Side-chain replacements in a minibinder against an SMI1/KNR4 family protein

The target was an SMI1/KNR4 family protein from Bacilli.

Target sequence: MNNIDSIMSKYNKQQVSKIKDFLLSEIDSDNIEETIDFVKSNNQEKMGKFQDILYDGGIYSGLFIEGNQYLISSSNRKVLIIDAVSEENGLDKELTRIECSLEDFTFLLRNIKDVLRYEEF

Starting binder sequence: MTEEEYNKAYFIIRKELRGVMGVFLQTGNLDLVFSILKILAEYYKGTEEEEIFEKELISFLKSLKKKVQ

Structure prediction before any mutation:
């Protein structure tokens, strides 16, 4: 059974903050299950093999769902959250990209209110 | 508008709005952000792309509002 502490223990404070910012700014809490289904239906595995989401020449390539700041890529039961705005401004991918399992991603969305209130000690 | 033209316009508008989000993240200056949005709105006014821009602008403003709260 996943819980918020178990999931967030995998991330540092900056990453936790970015996950929360993503959830706050990009996720419509009235459409959680529809969002989960959309992420699952856009799984790169179902579309064949796919390379990492590449940023080159001002253009992202690959299979992703586009938000206002963040991109979401789903592949092989994993979800990649990309802070595209920061990446376009030159921040290193280690700072802009967060990987989680599809299970953890699903849990975070379904518990979005508790996640947004979560404070890492 | 053809599907190709629509997709190109959508891509450009999304990239422009991500740029504006970047301005906010770097400066925290809402007056500057809205000044830029006004320029973009004037650019798209009366064009075939106007409805696309308006739809994406609404989504952008919802995200921005949550960041300032």
């Amino acid at each position: 059974m996943n819980n918020i502490d178990s999931i967030m223990s995998k991330y540092n404070k900056q990453q936790v903050s970015k996950i929360k910012d993503f959830l706050l700014s990009e996720i419509d809490s009235d459409n959680i299950e529809e969002t989960i289904d959309f992420v699952k239906s856009n799984n790169q595995e179902k579309m064949g093999k796919f390379q990492d989401i590449l940023y080159d020449g001002g253009i992202y390539s690959g299979l992703f769902i586009e938000g206002n700041q963040y991109l979401i890529s789903s592949s092989n039961r994993k979800v990649l959250i990309i802070d595209a705005v920061s990446e376009e401004n030159g921040l290193d991918k280690e700072l802009t990209r967060i990987e989680c399992s599809l299970e953890d991603f699903t849990f975070l969305l379904r518990n979005i209110k508790d996640v947004l209130r979560y404070e890492e000690f | 508008m053809t599907e190709e033209e629509y997709n190109k316009a959508y891509f450009i508008i999304r990239k422009e709005l991500r740029g504006v989000m970047g301005v906010f993240l770097q400066t925290g200056n809402l007056d500057l952000v809205f000044s830029i949005l006004k320029i973009l709105a004037e650019y798209y006014k009366g064009t075939e792309e106007e409805e696309i821009f308006e739809k994406e602008l609404i989504s952008f403003l919802k995200s921005l509002k949550k960041k300032v709260q």

All structures and binding outcomes here were computed, not measured.

The first mutant changed methionine 21 to tryptophan and serine 63 to glutamine in the starting binder, the initial baseline. Met21 had rested against target Val85, and Ser63 had hydrogen-bonded to target Asn68 and the Ser25 backbone. The mutant was predicted to be a compromised binder. It could not be placed reliably, perhaps because the larger side chains crowded the interface.

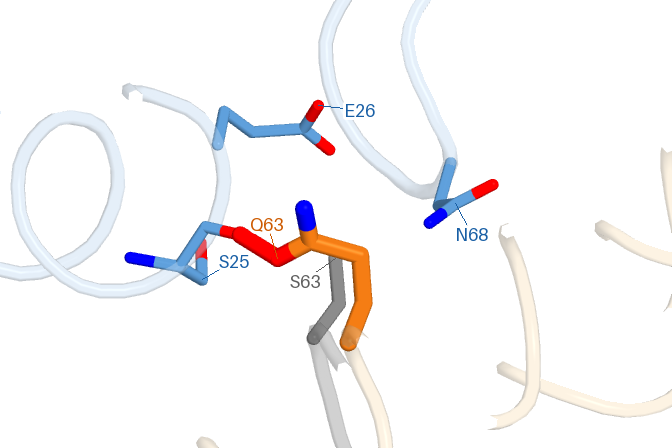
Serine 63 to glutamine, with the old side chain gray, the new one orange, and target Ser25, Glu26 and Asn68 blue. Dashes in these pictures mark polar contacts in a single prediction; the text goes by what most predictions agree on, which may be fewer bonds.

Next came lysine 15 to glutamine with arginine 18 to asparagine. Lys15 had hydrogen-bonded to the target's Gly58 backbone, while Arg18 had formed salt bridges with target Glu66 and Glu88 and lain against Val85. The computed binding call was a loss. No dependable pose emerged, plausibly because positive charge had been removed opposite an acidic patch.

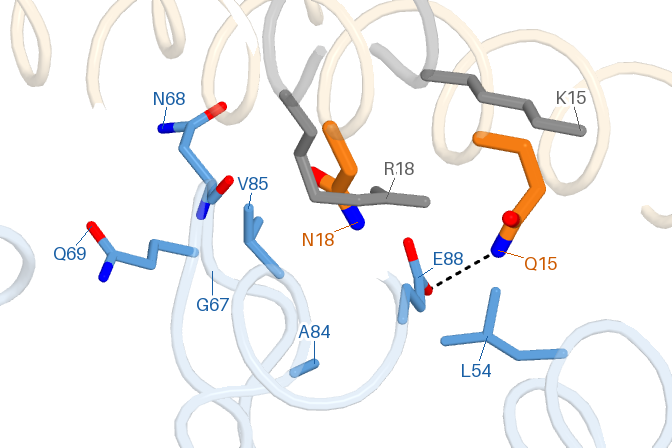
Arginine 18 to asparagine and lysine 15 to glutamine, with target Asn68, Val85 and Glu88.

Arginine 14 to lysine was paired with arginine 18 to methionine. Arg14, one helical turn from the salt-bridging Arg18, had hydrogen-bonded to target Asn68 and the backbone of Glu66 and Gly67. In silico, the pair lowered affinity sharply. The pose was uncertain, but methionine, though long, has no charge to offer the glutamates.

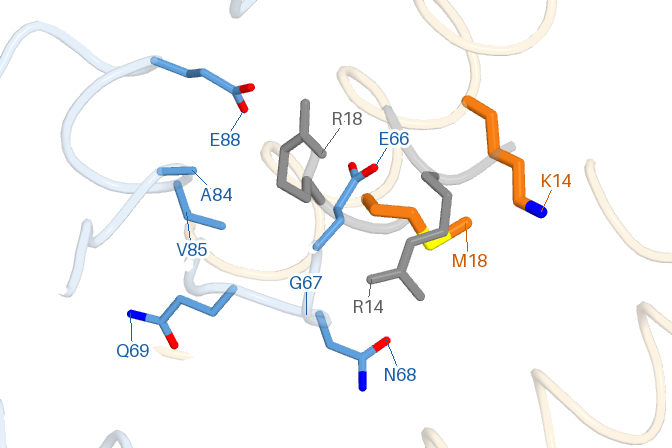
Arginine 18 to methionine and arginine 14 to lysine, overlaid on the baseline pose, with target Glu66, Gly67 and Glu88.

Methionine 21 to lysine and serine 63 to threonine altered residues that had touched target Val85 and Asn68, respectively. This mutant was modelled as a badly compromised binder. Its placement was unresolved; either a charge beside valine or a branched side chain at a close polar contact could have been responsible.

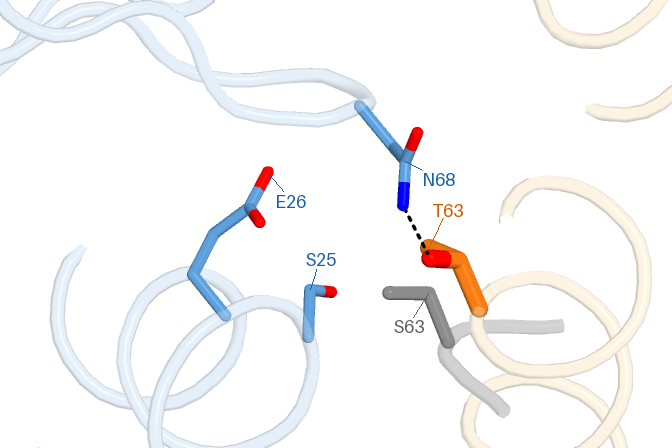
Serine 63 to threonine, with target Ser25, Glu26 and Asn68.

Arginine 18 to aspartate came with leucine 25 to phenylalanine. Both old residues had leaned on target Val85. The predicted call was a large loss. There was no trustworthy pose, though target Glu66 and Glu88 would be expected to repel an aspartate.

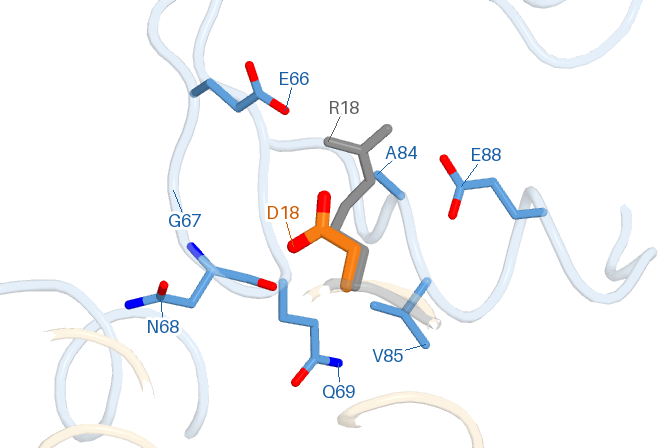
Arginine 18 to aspartate, overlaid on the baseline pose, with target Glu66, Val85 and Glu88.

Another mutant changed arginine 18 to valine and serine 59 to leucine. Arg18 had paired with the target's glutamates, and Ser59, on helix 3, had hydrogen-bonded to target Asn68. Computed affinity fell steeply. No clear binding mode was found, probably because nonpolar side chains could not supply those polar interactions.

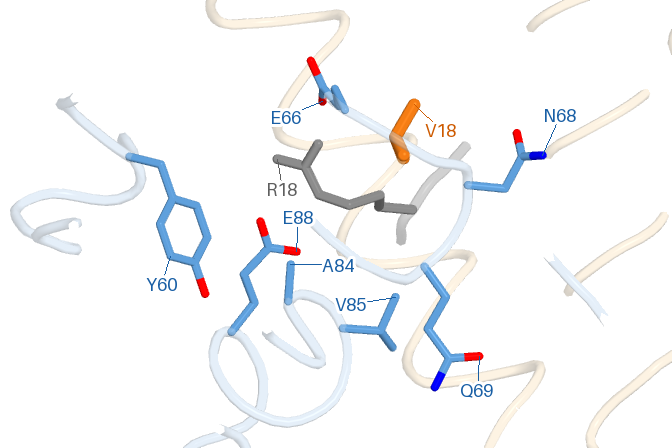
Arginine 18 to valine, overlaid on the baseline pose, with target Glu66, Val85 and Glu88.

Arginine 18 to tyrosine was combined with lysine 67 to histidine. Like Arg18, Lys67 had made a salt bridge, in its case with target Asp21, and it had also contacted target Ser25 and Gln69. The mutant behaved in prediction as a much poorer binder. Its pose was unsettled, and lost charge at position 18 was again a likely contributor.

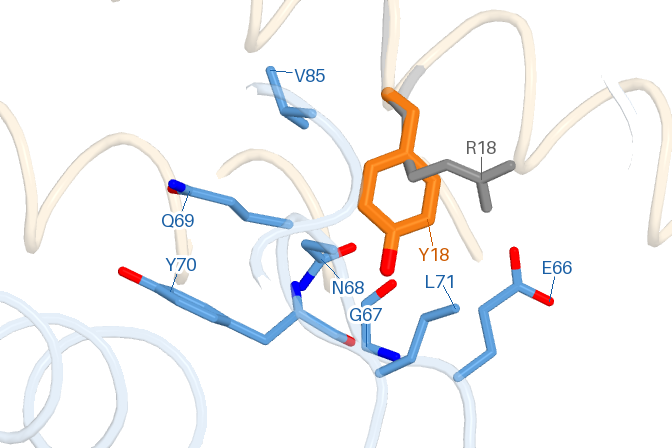
Arginine 18 to tyrosine, overlaid on the baseline pose, with target Glu66, Gln69 and Val85.

Serine 59 to asparagine and lysine 67 to tyrosine replaced helix 3 partners of target Asn68 and Asp21, respectively. The computed call was a heavy loss. Without a reliable structure, the contacts could not explain it.

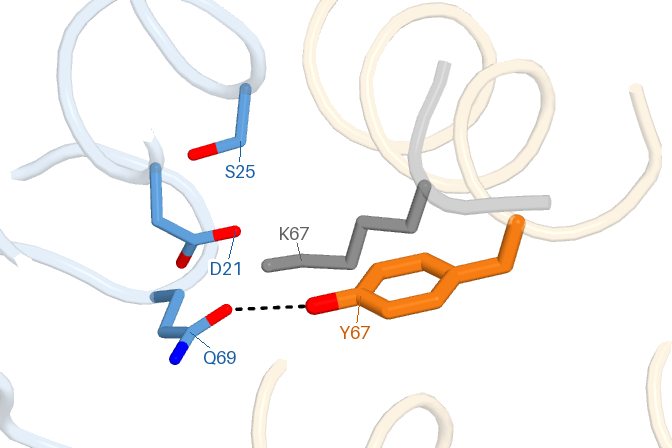
Lysine 67 to tyrosine, with target Asp21, Ser25 and Gln69.

Phenylalanine 11 to methionine accompanied serine 63 to valine. Phe11 had sat against target Ile59, and Ser63 had hydrogen-bonded to target Ser25 and Asn68. In silico, affinity dropped. Met11 found no lasting contact, and Val63 touched the serine's partners without hydrogen bonds. Either loss might have outweighed new packing between binder Arg14 and target Asn68.

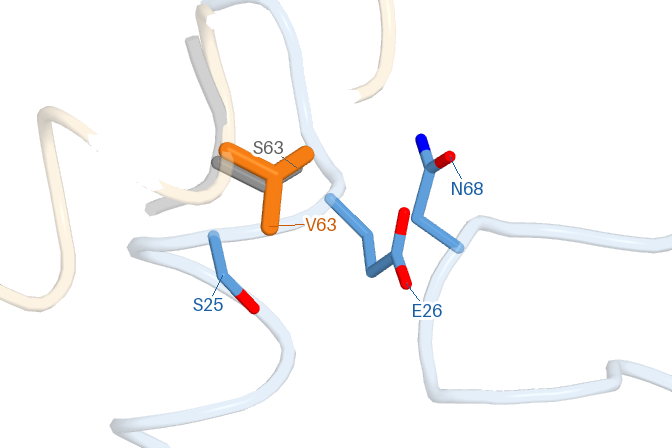
Serine 63 to valine, with target Ser25, Glu26 and Asn68.

Arginine 18 to lysine and leucine 25 to threonine changed residues that had together covered target Glu66, Val85 and Glu88. The mutant was predicted to be about equivalent to the baseline, which was retained. Lys18 kept the Glu66 salt bridge and Val85 contact but lost Glu88, Thr25 only grazed the target, and binder Arg14 lost its bond to the Glu66 backbone. This suggested that positive charge at position 18 mattered more than arginine itself.

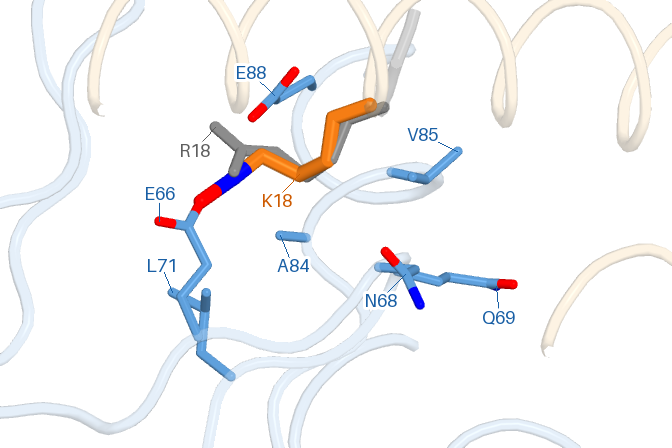
Arginine 18 to lysine, with target Glu66, Val85 and Glu88.

Isoleucine 12 to valine was made with glutamate 56 to alanine. Neither old residue had touched the target consistently. The predicted call was a gain, and this mutant became the baseline. Val12 made no stable contact and Ala56 merely brushed target Asn68, so contacts did not account for it. Removing a negative charge may have helped against an acidic target.

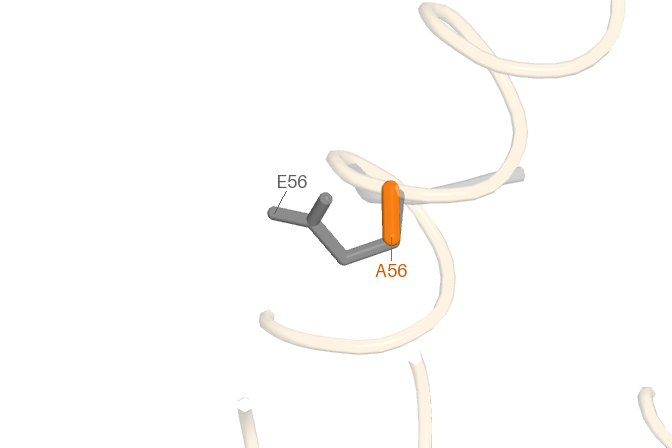
Glutamate 56 to alanine, with no target residue near enough to draw.

Arginine 14 to leucine and lysine 15 to asparagine followed. Arg14 had hydrogen-bonded to the target backbone at Glu66 and Gly67, and Lys15 at Gly58. Modelled affinity was much lower. Leu14 still lay against Glu66, but Asn15 had no persistent partner and the binder shifted, suggesting that the lost bonds or charges had helped position helix 1.

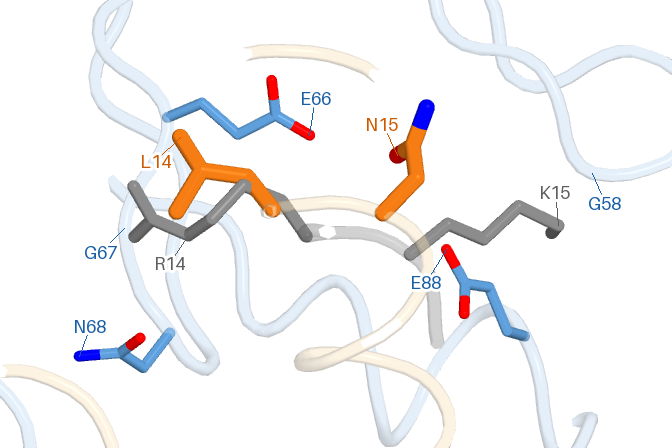
Arginine 14 to leucine and lysine 15 to asparagine, with target Gly58, Glu66 and Gly67.

Arginine 14 to lysine was then joined by methionine 21 to tryptophan. Arg14 had held target Glu66 and Gly67, and Met21 had touched target Val85. The mutant was predicted to be a weaker binder. Lys14 traded the backbone hydrogen bonds for one to target Asn68. Trp21 kept Val85 and bonded to target Gln69, while binder Lys67 lost its own bond there, so the ring may simply have displaced an existing interaction.

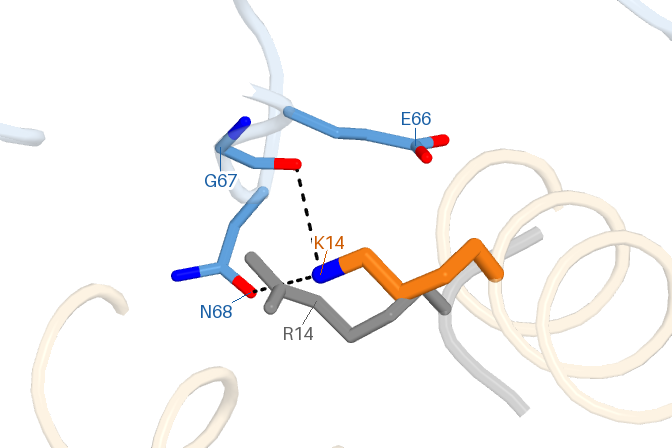
Arginine 14 to lysine, with target Glu66, Gly67 and Asn68.

Arginine 14 to histidine and lysine 67 to serine replaced residues that had bonded to the target's Glu66–Gly67 backbone and to its Asp21 and Gln69, respectively. The computed call was a large loss. No pose was convincing; the shorter, largely neutral side chains may have lacked both reach and charge.

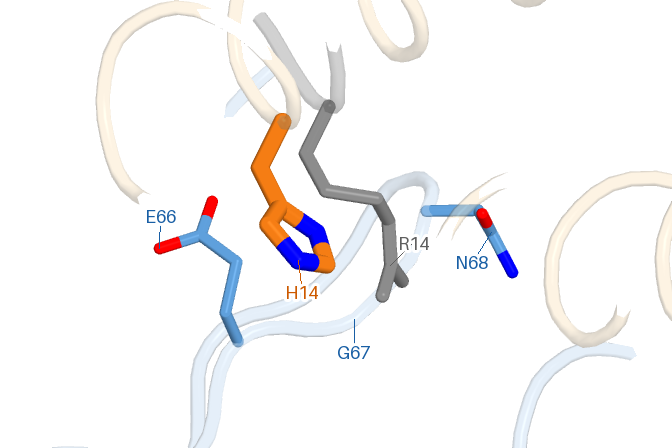
Arginine 14 to histidine, with target Glu66, Gly67 and Asn68.

Arginine 14 to lysine was also paired with lysine 15 to arginine. The old residues had bonded to the backbone of target Glu66, Gly67 and Gly58. In silico, the swap raised affinity, and it was carried into the baseline. Lys14 lay along Glu66 and Gly67 and hydrogen-bonded to target Asn68, Arg15 only skimmed the surface, and binder Arg18 gained contact with target Gln69. Since Lys14 had also appeared in poorer mutants, its effect could not be separated from the accompanying replacement; here both charges were preserved.

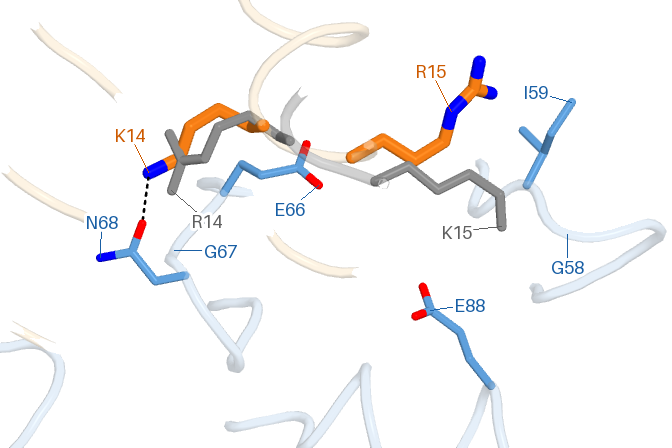
Arginine 14 to lysine and lysine 15 to arginine, with target Gly58, Glu66, Gly67 and Asn68.

Arginine 18 to glutamine came with leucine 25 to lysine. Besides its salt bridges, Arg18 had rested on target Gln69, Ala84 and Val85, and Leu25 on Val85. The mutant was modelled as a severely compromised binder. It could not be positioned with confidence, in keeping with every other mutant lacking a basic residue at position 18.

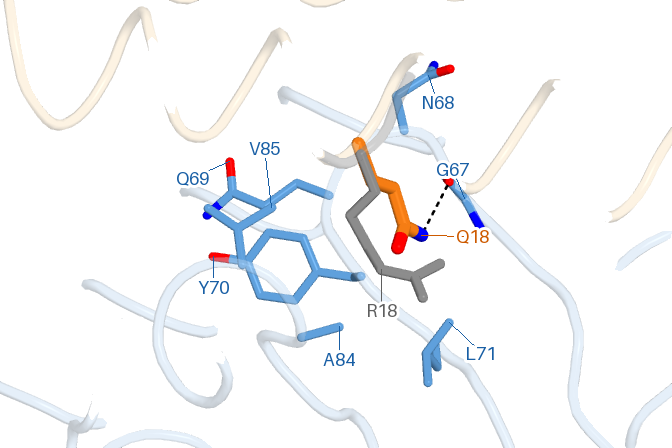
Arginine 18 to glutamine, with target Gln69, Ala84 and Val85.

Phenylalanine 11 to tyrosine was combined with lysine 67 to methionine. In this baseline, Phe11 had touched target Phe64 and Glu66, and Lys67 had bonded to target Asp21 and Gln69. The predicted call was a gain, and both replacements were kept. Tyr11 added packing against target Ile59 and Tyr60 and a hydrogen bond to the Tyr60 backbone, while Met67 settled on target Ser25. Binder Lys66 exchanged contact with target Leu24 for a bond to the Ile27 backbone; binder Gln26 lost its bond to target Asn89, and binder Ser63 its packing on Ser25. The tyrosine hydroxyl plausibly anchored the ring, though neither replacement was tested alone.

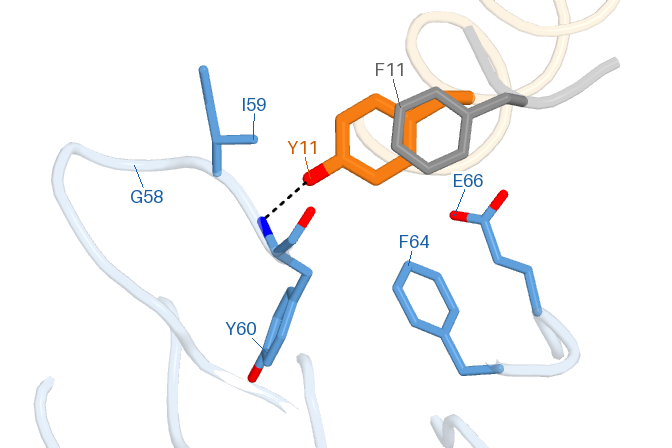
Phenylalanine 11 to tyrosine, with target Ile59, Tyr60, Phe64 and Glu66.

Tyrosine 11 to leucine was paired with leucine 25 to histidine. Tyr11 had spanned target Ile59, Tyr60, Phe64 and Glu66, and Leu25 had touched target Gln69 and Val85. Computed affinity fell sharply. Leu11 scarcely reached Glu66, His25 traded packing for a hydrogen bond to Gln69, and binder Lys66 regained target Leu24. Losing the ring probably contributed, as the Met11 mutant had also suggested.

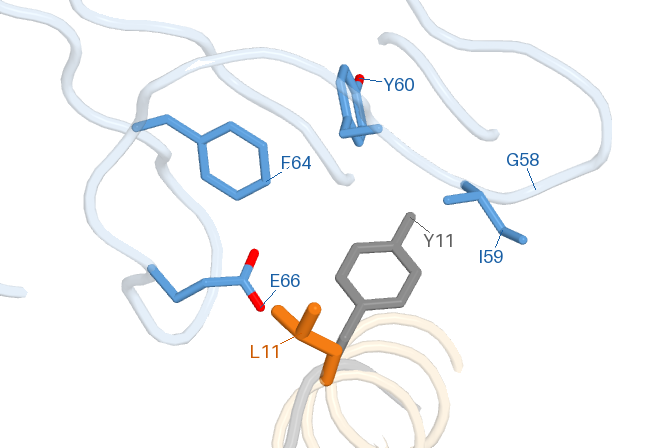
Tyrosine 11 to leucine, with target Ile59, Tyr60, Phe64 and Glu66.

The best design carried Tyr11, Val12, Lys14, Arg15, Ala56 and Met67. It was predicted to bind far better than the starting binder, with a confidently modelled interface.

Final binder sequence: MTEEEYNKAYYVIKRELRGVMGVFLQTGNLDLVFSILKILAEYYKGTEEEEIFEKALISFLKSLKKMVQ

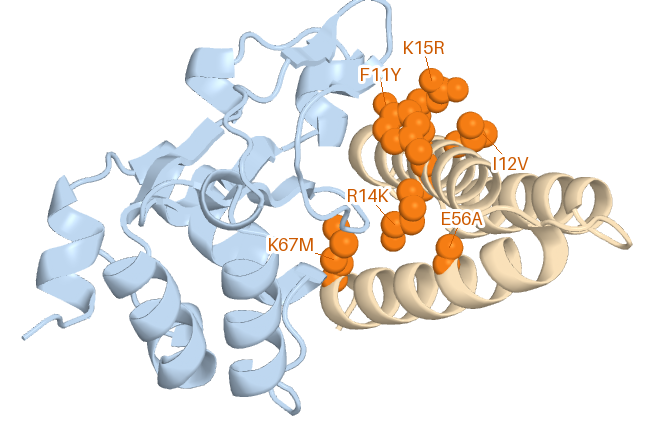
The final complex, with the target pale blue, the binder pale orange and the changed side chains as orange spheres.

Overall, the predictions favored a long, positively charged side chain at binder position 18, facing target Glu66 and Glu88. They also favored basic residues at 14 and 15, which ended up hydrogen-bonded to target Asn68 and the Gly58 backbone, and an aromatic ring at 11, preferably tyrosine, against target Ile59, Tyr60 and Phe64. Binder Met21 and Leu25 covered target Val85, although threonine was tolerated at 25. On helix 3, the preferred designs kept small serines at 59 and 63 to bond with target Asn68, and did not need a salt bridge at 67. Because replacements always came in pairs, the warnings were inferences: avoid neutral or acidic residues at 18, loss of charge at 14 and 15, nonaromatic residues at 11, tryptophan or lysine at 21, and larger side chains at 59 and 63.